The binder covers a largely helical face of a secreted Mycobacterium protein, possibly one domain of it, along with a neighboring loop. Hydrophobic side chains share this surface with glutamines and charged residues. The binder is a nanobody, numbered sequentially along its chain rather than by an antibody scheme. All structures here are modeled, so every effect on binding is a prediction, not a measurement.

Target sequence: MTTIKVLRAAALGVLAANMTLLASTPVDAGPPDWCTSVTAPDNQLTPCYRSYTLGQSWARQAFLHETTSVGKRPRDVIGTAQQAADFCRAGLLQVPSELRPDQRAFLMGCAEVLGGLAESHGIKW

Starting nanobody: QVQLQESGGGLVQAGGSLRLSCAASGSTSFFFASGWYRQAPGKEREFVATIALGGITYYADSVKGRFTISRDNAKNTVYLQMNSLKPEDTAVYYCAVIPIVSPRDPESPRYWGQGTQVTVSS

Computed backbone of the complex, before any changes:
Amino acid sequence: MTTIKVLRAAALGVLAANMTLLASTPVDAGPPDWCTSVTAPDNQLTPCYRSYTLGQSWARQAFLHETTSVGKRPRDVIGTAQQAADFCRAGLLQVPSELRPDQRAFLMGCAEVLGGLAESHGIKW
Amino acid sequence: QVQLQESGGGLVQAGGSLRLSCAASGSTSFFFASGWYRQAPGKEREFVATIALGGITYYADSVKGRFTISRDNAKNTVYLQMNSLKPEDTAVYYCAVIPIVSPRDPESPRYWGQGTQVTVSS
Repeated sequence: MTTIKVLRAAALGVLAANMTLLASTPVDAGPPDWCTSVTAPDNQLTPCYRSYTLGQSWARQAFLHETTSVGKRPRDVIGTAQQAADFCRAGLLQVPSELRPDQRAFLMGCAEVLGGLAESHGIKW
Repeated sequence: QVQLQESGGGLVQAGGSLRLSCAASGSTSFFFASGWYRQAPGKEREFVATIALGGITYYADSVKGRFTISRDNAKNTVYLQMNSLKPEDTAVYYCAVIPIVSPRDPESPRYWGQGTQVTVSS
């Protein structure tokens, strides 16, 4: 219950507001406009784009692990907005400092994937 | 519990190449990140390279363009291809992994290998 809750709520609010639009948006929409994906020098992605992608990957892989290997029901993992926020924060805390994670980008990528997972399982926040 | 076994170290002439391997045993193919670190005598351990979820890679500036990290998920093994080796690359190289842990318990242990010596002679 910290300052990260405000950022997470805003990201989840954006995703929730777009629930109806998700049916009409491209599957591979990519990162937000403020998060350029222009190829970084030295063949490395920008920190923003890396962090957005890591957030998406965290959401998919950790949710899969929790619901298959651990055996939790989807609503036990992301049944509330607070659970989804805590889920994404847990992933952000695991990012090695060497990657210099962009917190906003990570949380956005994670929240977008969790929003889709919640919808597909009939979970409303 | 995760156990890591490094291999592939040794003595090589400057300009040469080595490939390090880090095989994980004990449990899982679900690592948030896997990486290589090194420590030269009298120096602090320093980051070399990491490969994270989604295939995201990142390298220390001192090894960019010369080293390549990769992962074989079927073998649960991470590799470090080291080309154009310099005497300054001489160090003990450590593999480390961060397993995926429960989102409700975010404390994630980092597991370390025992290290493998790389010596680059001029």

The first design is Ala52Leu + Ser102Arg. Ala52, in CDR2, grazes target Leu54 and Leu99, and Ser102, in CDR3, grazes target Glu66. For this binder, the pair is predicted to hinder binding, and it is dropped. Leu52 packs against both leucines, but Arg102 sits near target Lys72, where repulsion may outweigh that gain.

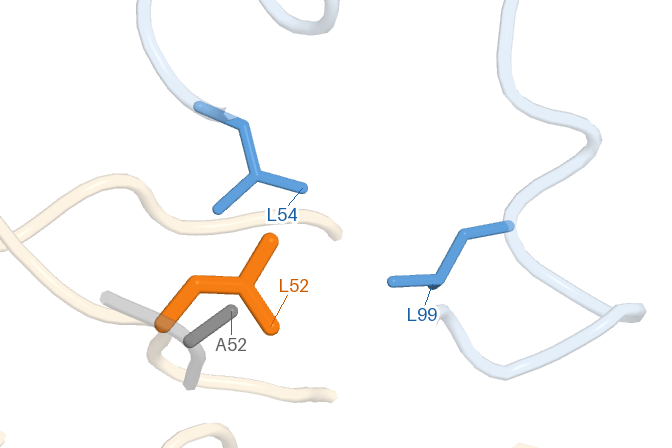
Ala52Leu beside target Leu54 and Leu99, with the old side chain gray, the new one orange and target residues blue. These views use one predicted model apiece and draw its polar contacts as dashes; the text counts only contacts that most of the models share.

Next comes Thr57Val + Ile98Phe. Thr57 in CDR2 brushes target Gln44 and Arg50, while Ile98 in CDR3 rests on target Pro96. Looking at these replacements, the computed binding verdict is neutral, so the starting sequence remains the working design. Both new residues keep the old contacts, suggesting that the larger ring adds little.

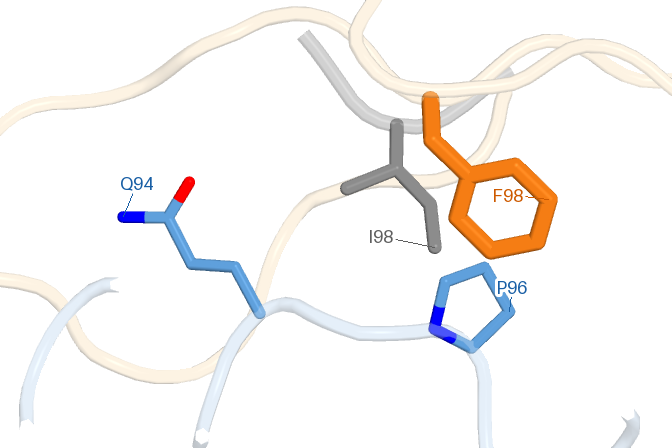
Ile98Phe with target Gln94 and Pro96.

Pro103Val + Asp105Asn alters CDR3, where Pro103 lies against target Trp58, Glu66 and Phe87 and Asp105 has no lasting contact. Adding these replacements should make predicted binding tighter, and this becomes the working design. Val103 keeps proline's partners and Asn105 stays off the target, so contacts do not explain the gain. A freer backbone or the loss of a negative charge might.

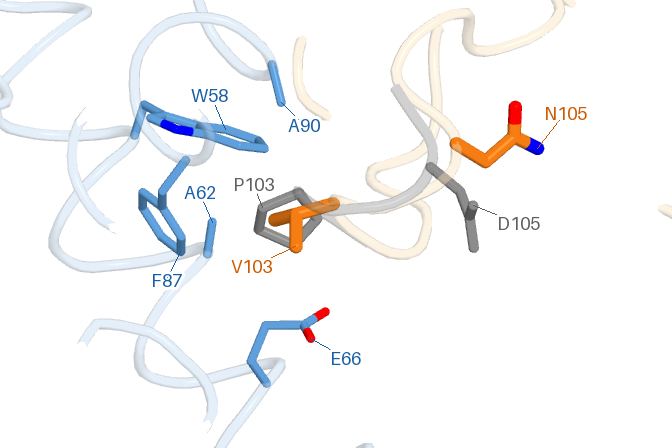
Pro103Val + Asp105Asn near target Trp58, Glu66 and Phe87.

In Gly54Asp + Val103Pro, the CDR2 glycine only skims target Ser57, and the valine packs against target Trp58, Glu66 and Phe87. Probably, the pair leaves the binder holding the target far less tightly in the model, and neither is kept. Asp54 hydrogen-bonds to target Thr53 and the Leu54 backbone, while Pro103 retains valine's partners. Placing a charge against the helix or stiffening CDR3 again could be the cost.

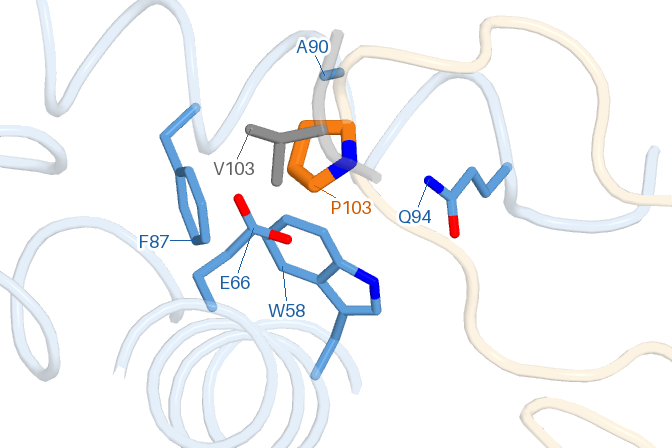
Val103Pro with target Trp58, Glu66 and Phe87.

Thr50Trp + Ile98His replaces a CDR2 residue touching target Leu99 and a CDR3 residue touching target Pro96. Predicted affinity for this variant goes down, and the working design stands. Trp50 spans target Pro96 and Leu99, and His98 still meets Pro96. The indole may crowd this loop, or the more polar histidine may suit it poorly.

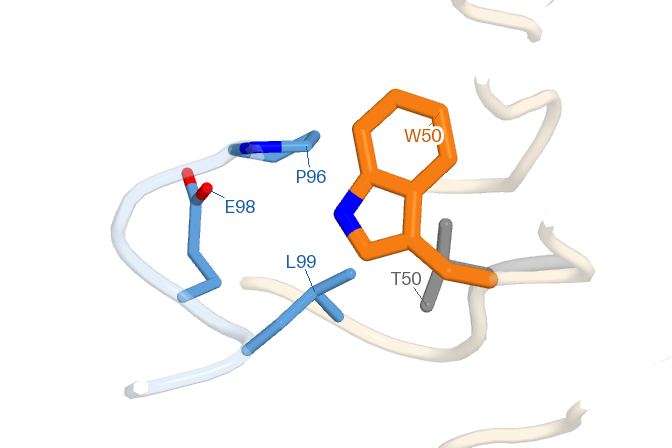
Thr50Trp with target Pro96, Glu98 and Leu99.

Ile56Thr + Val103Pro changes the CDR2 isoleucine lying on target Arg50 and Thr53, and the valine beside target Trp58, Glu66 and Phe87. Swap these in and the nanobody is expected to end up a much weaker binder, so they are discarded. Thr56 keeps only Arg50, probably offering too little hydrophobic surface. Pro103 has valine's contacts, yet both designs restoring it fare badly, which casts suspicion on it without isolating it.

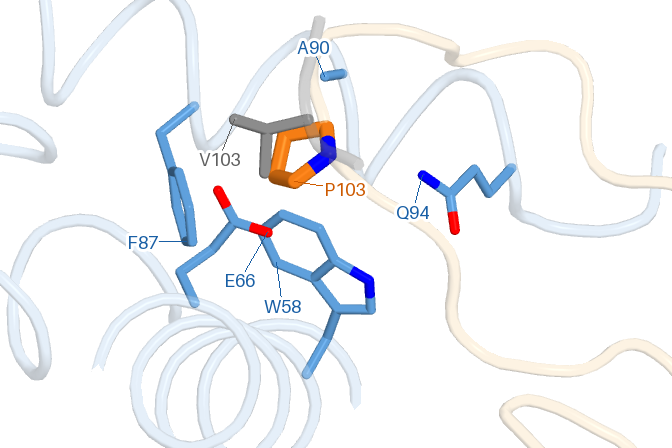
Val103Pro near target Trp58, Phe87 and Ala90.

Phe32Tyr + Gly54Asn involves CDR1's Phe32, nestled among target Trp58, Gln94, Val95 and Pro96, and Gly54, just within reach of target Ser57. For this binder, the combination is modeled to hinder binding and is left behind. Tyr32 loses Pro96, picks up target Leu54 and hydrogen-bonds to the target's Gly91 backbone. Asn54 bonds to target Thr53 and the Arg50 backbone. These bonds may not repay the cost of burying polar groups.

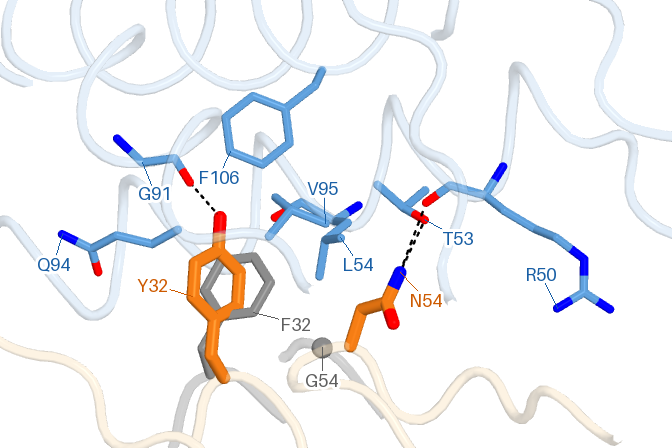
Phe32Tyr + Gly54Asn with target Arg50, Thr53, Leu54 and Gly91.

In Phe30Met + Ser102Thr, CDR1's Phe30 brushes target Gln61, and Ser102 brushes target Glu66 and Lys72. Looking at this pair, the predicted verdict is favorable, making it the working design. Met30 remains peripheral, whereas Thr102 packs against target Trp58 and Glu66 and hydrogen-bonds to the latter. Threonine's added methyl plausibly seats the loop better, though methionine may contribute too.

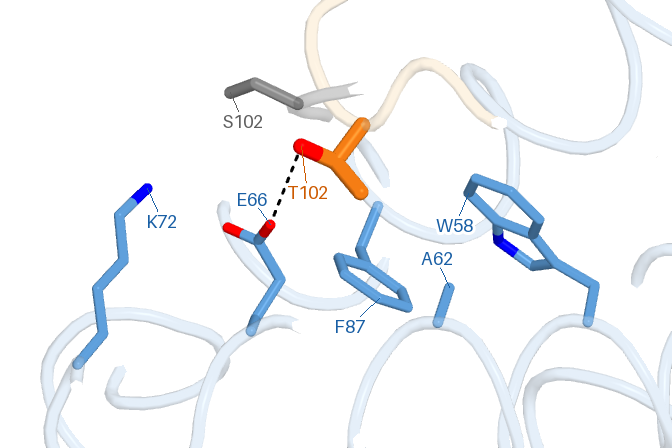
Ser102Thr with target Trp58, Glu66 and Lys72.

Ile56Trp + Ile98Arg replaces the isoleucine now covering target Leu45, Arg50, Thr53 and Leu54, and the one on target Pro96. Adding both should make computed binding far weaker, and the working design is unchanged. No reliable bound arrangement emerges, so contacts cannot explain the loss. Tryptophan's bulk or arginine's charge could be responsible.

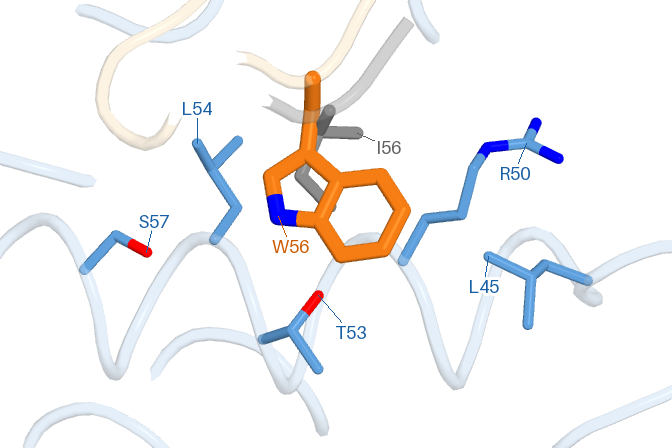
Ile56Trp with target Leu45, Arg50, Thr53 and Leu54.

Gly54Asn + Ile56Trp starts from a glycine skimming target Ser57 and Gln61 and that same Ile56, on target Leu45, Arg50, Thr53 and Leu54. Probably, these leave the binder gripping the modeled target more tightly, and they enter the working design. Asn54 hydrogen-bonds to target Thr53 and the Arg50 backbone, while Trp56 spreads over target Pro47, Arg50, Ser51, Leu54 and Leu99. A polar anchor beside a broad ring seems to suit this helix. Each appeared in a losing design, which points toward Tyr32 and Arg98 as the earlier liabilities, unless Asn54 and Trp56 need each other.

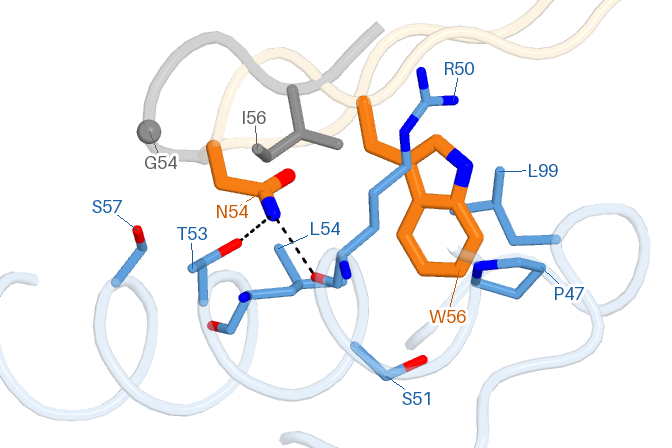
Gly54Asn + Ile56Trp with target Pro47, Arg50, Ser51, Thr53, Leu54 and Leu99.

Thr50Tyr + Trp56Tyr changes the threonine on target Leu99 and the tryptophan stretching from target Pro47 to Leu99. Predicted affinity for this variant falls, so it is set aside. Tyr50 adds target Pro96 and Glu98, but Tyr56 meets just target Leu45 and Arg50. Losing the indole's coverage is a likely cause, and a ring at binder position 50 may also crowd the site.

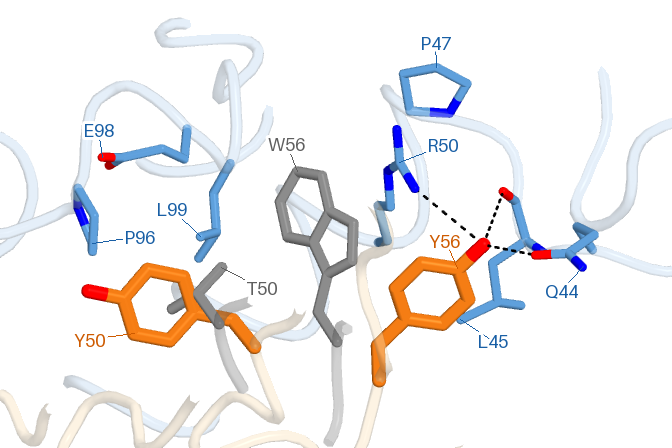
Thr50Tyr + Trp56Tyr with target Leu45, Arg50, Pro96, Glu98 and Leu99.

Asn54Arg + Tyr58Arg replaces the asparagine bonded to target Arg50 and Thr53, and CDR2's Tyr58, which lies on target Glu98 and Leu99. Swap in the arginines and the result is predicted to be a far weaker binder, so neither stays. Arg54 touches target Thr53 and Ser57 without the hydrogen bonds. Arg58 bonds to the target's Glu98 backbone but approaches target Arg100. Lost anchoring and charge repulsion could both matter.

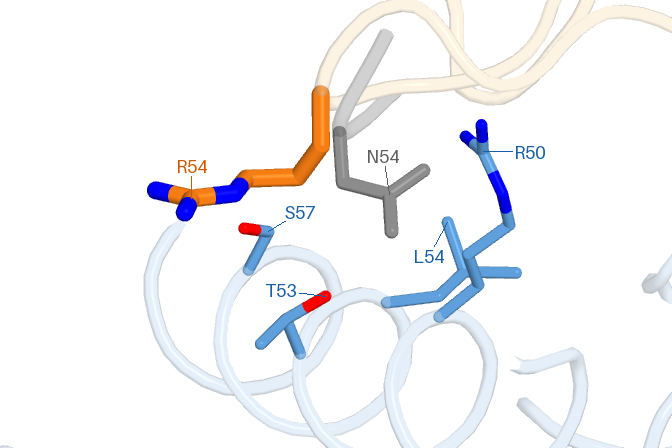
Asn54Arg with target Arg50, Thr53, Leu54 and Ser57.

Asn54Phe + Tyr58Ser revisits that asparagine, bonded to target Arg50 and Thr53, and that tyrosine, on target Glu98 and Leu99. For this binder, the pair is expected to hinder binding severely and is not carried forward. Phe54 touches only target Ser57, while Ser58 keeps tyrosine's partners and bonds to the Glu98 backbone. A large loss without added charge suggests that the asparagine's bonds, the tyrosine's ring or both are valuable.

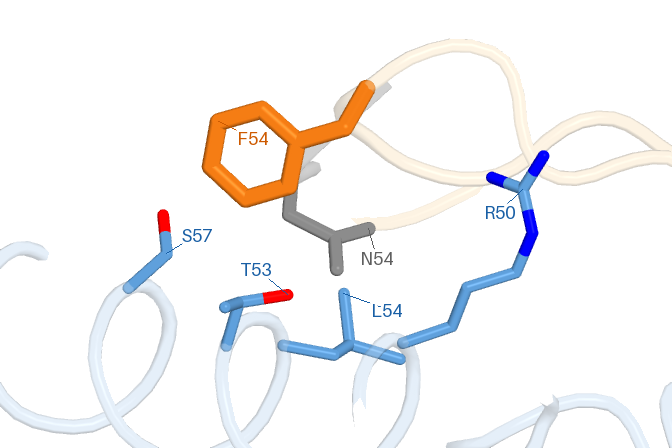
Asn54Phe with target Arg50, Thr53, Leu54 and Ser57.

In Ala33Glu + Thr102His, CDR1's Ala33 sits on target Pro96, and Thr102 now hydrogen-bonds to target Gln94. Looking at these replacements, the modeled verdict is strongly unfavorable, and the working design holds. The complex cannot be placed with confidence, leaving the cause open. A carboxylate against proline or a ring in threonine's place might each be disruptive.

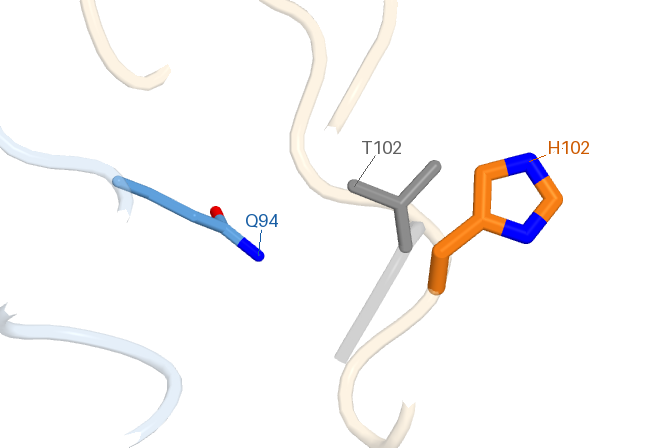
Thr102His beside target Gln94.

Ile98Ser + Val103Ala trims Ile98, now only grazing target Gln94 and Pro96, and Val103, packed against target Trp58 and Phe87. Adding these should make predicted binding weaker, so they are rejected. Ser98 has no persistent contact and Ala103 merely brushes Phe87, suggesting that too much hydrophobic packing is lost.

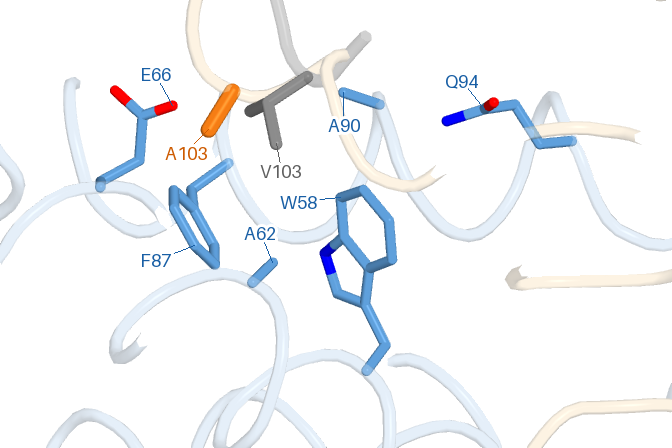
Val103Ala with target Trp58 and Phe87.

The best design overall carries Phe30Met + Gly54Asn + Ile56Trp + Ser102Thr + Pro103Val + Asp105Asn. It is predicted to bind far better than the start, with a confidently modeled interface.

Final nanobody: QVQLQESGGGLVQAGGSLRLSCAASGSTSMFFASGWYRQAPGKEREFVATIALNGWTYYADSVKGRFTISRDNAKNTVYLQMNSLKPEDTAVYYCAVIPIVTVRNPESPRYWGQGTQVTVSS

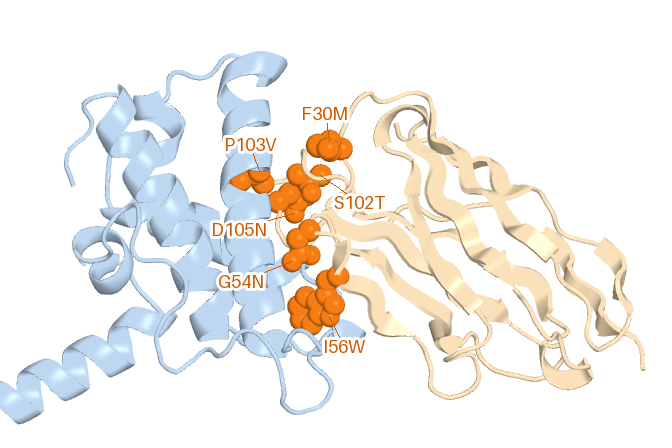
The whole final complex, with the target pale blue, the binder pale orange and side chains that differ from the start as orange spheres.

The predictions favor hydrophobic coverage with a few uncharged hydrogen-bonding groups, though paired replacements leave individual credit uncertain. In CDR2, they favor asparagine at 54 to bond with target Thr53 and the Arg50 backbone, tryptophan at 56 to cover target Pro47, Leu54 and Leu99, and tyrosine at 58 over target Glu98 and Leu99. In CDR1, phenylalanine at 32 fits among target Trp58, Val95 and Phe106, with a small Ala33 on target Pro96. In CDR3, they favor a hydrophobic residue at 98, threonine at 102 and valine at 103 against target Trp58 and Phe87. They weigh against aromatic rings at binder position 50, tyrosine at 32, proline or alanine at 103, and new charges at the interface, including arginines near target Lys72 or Arg100.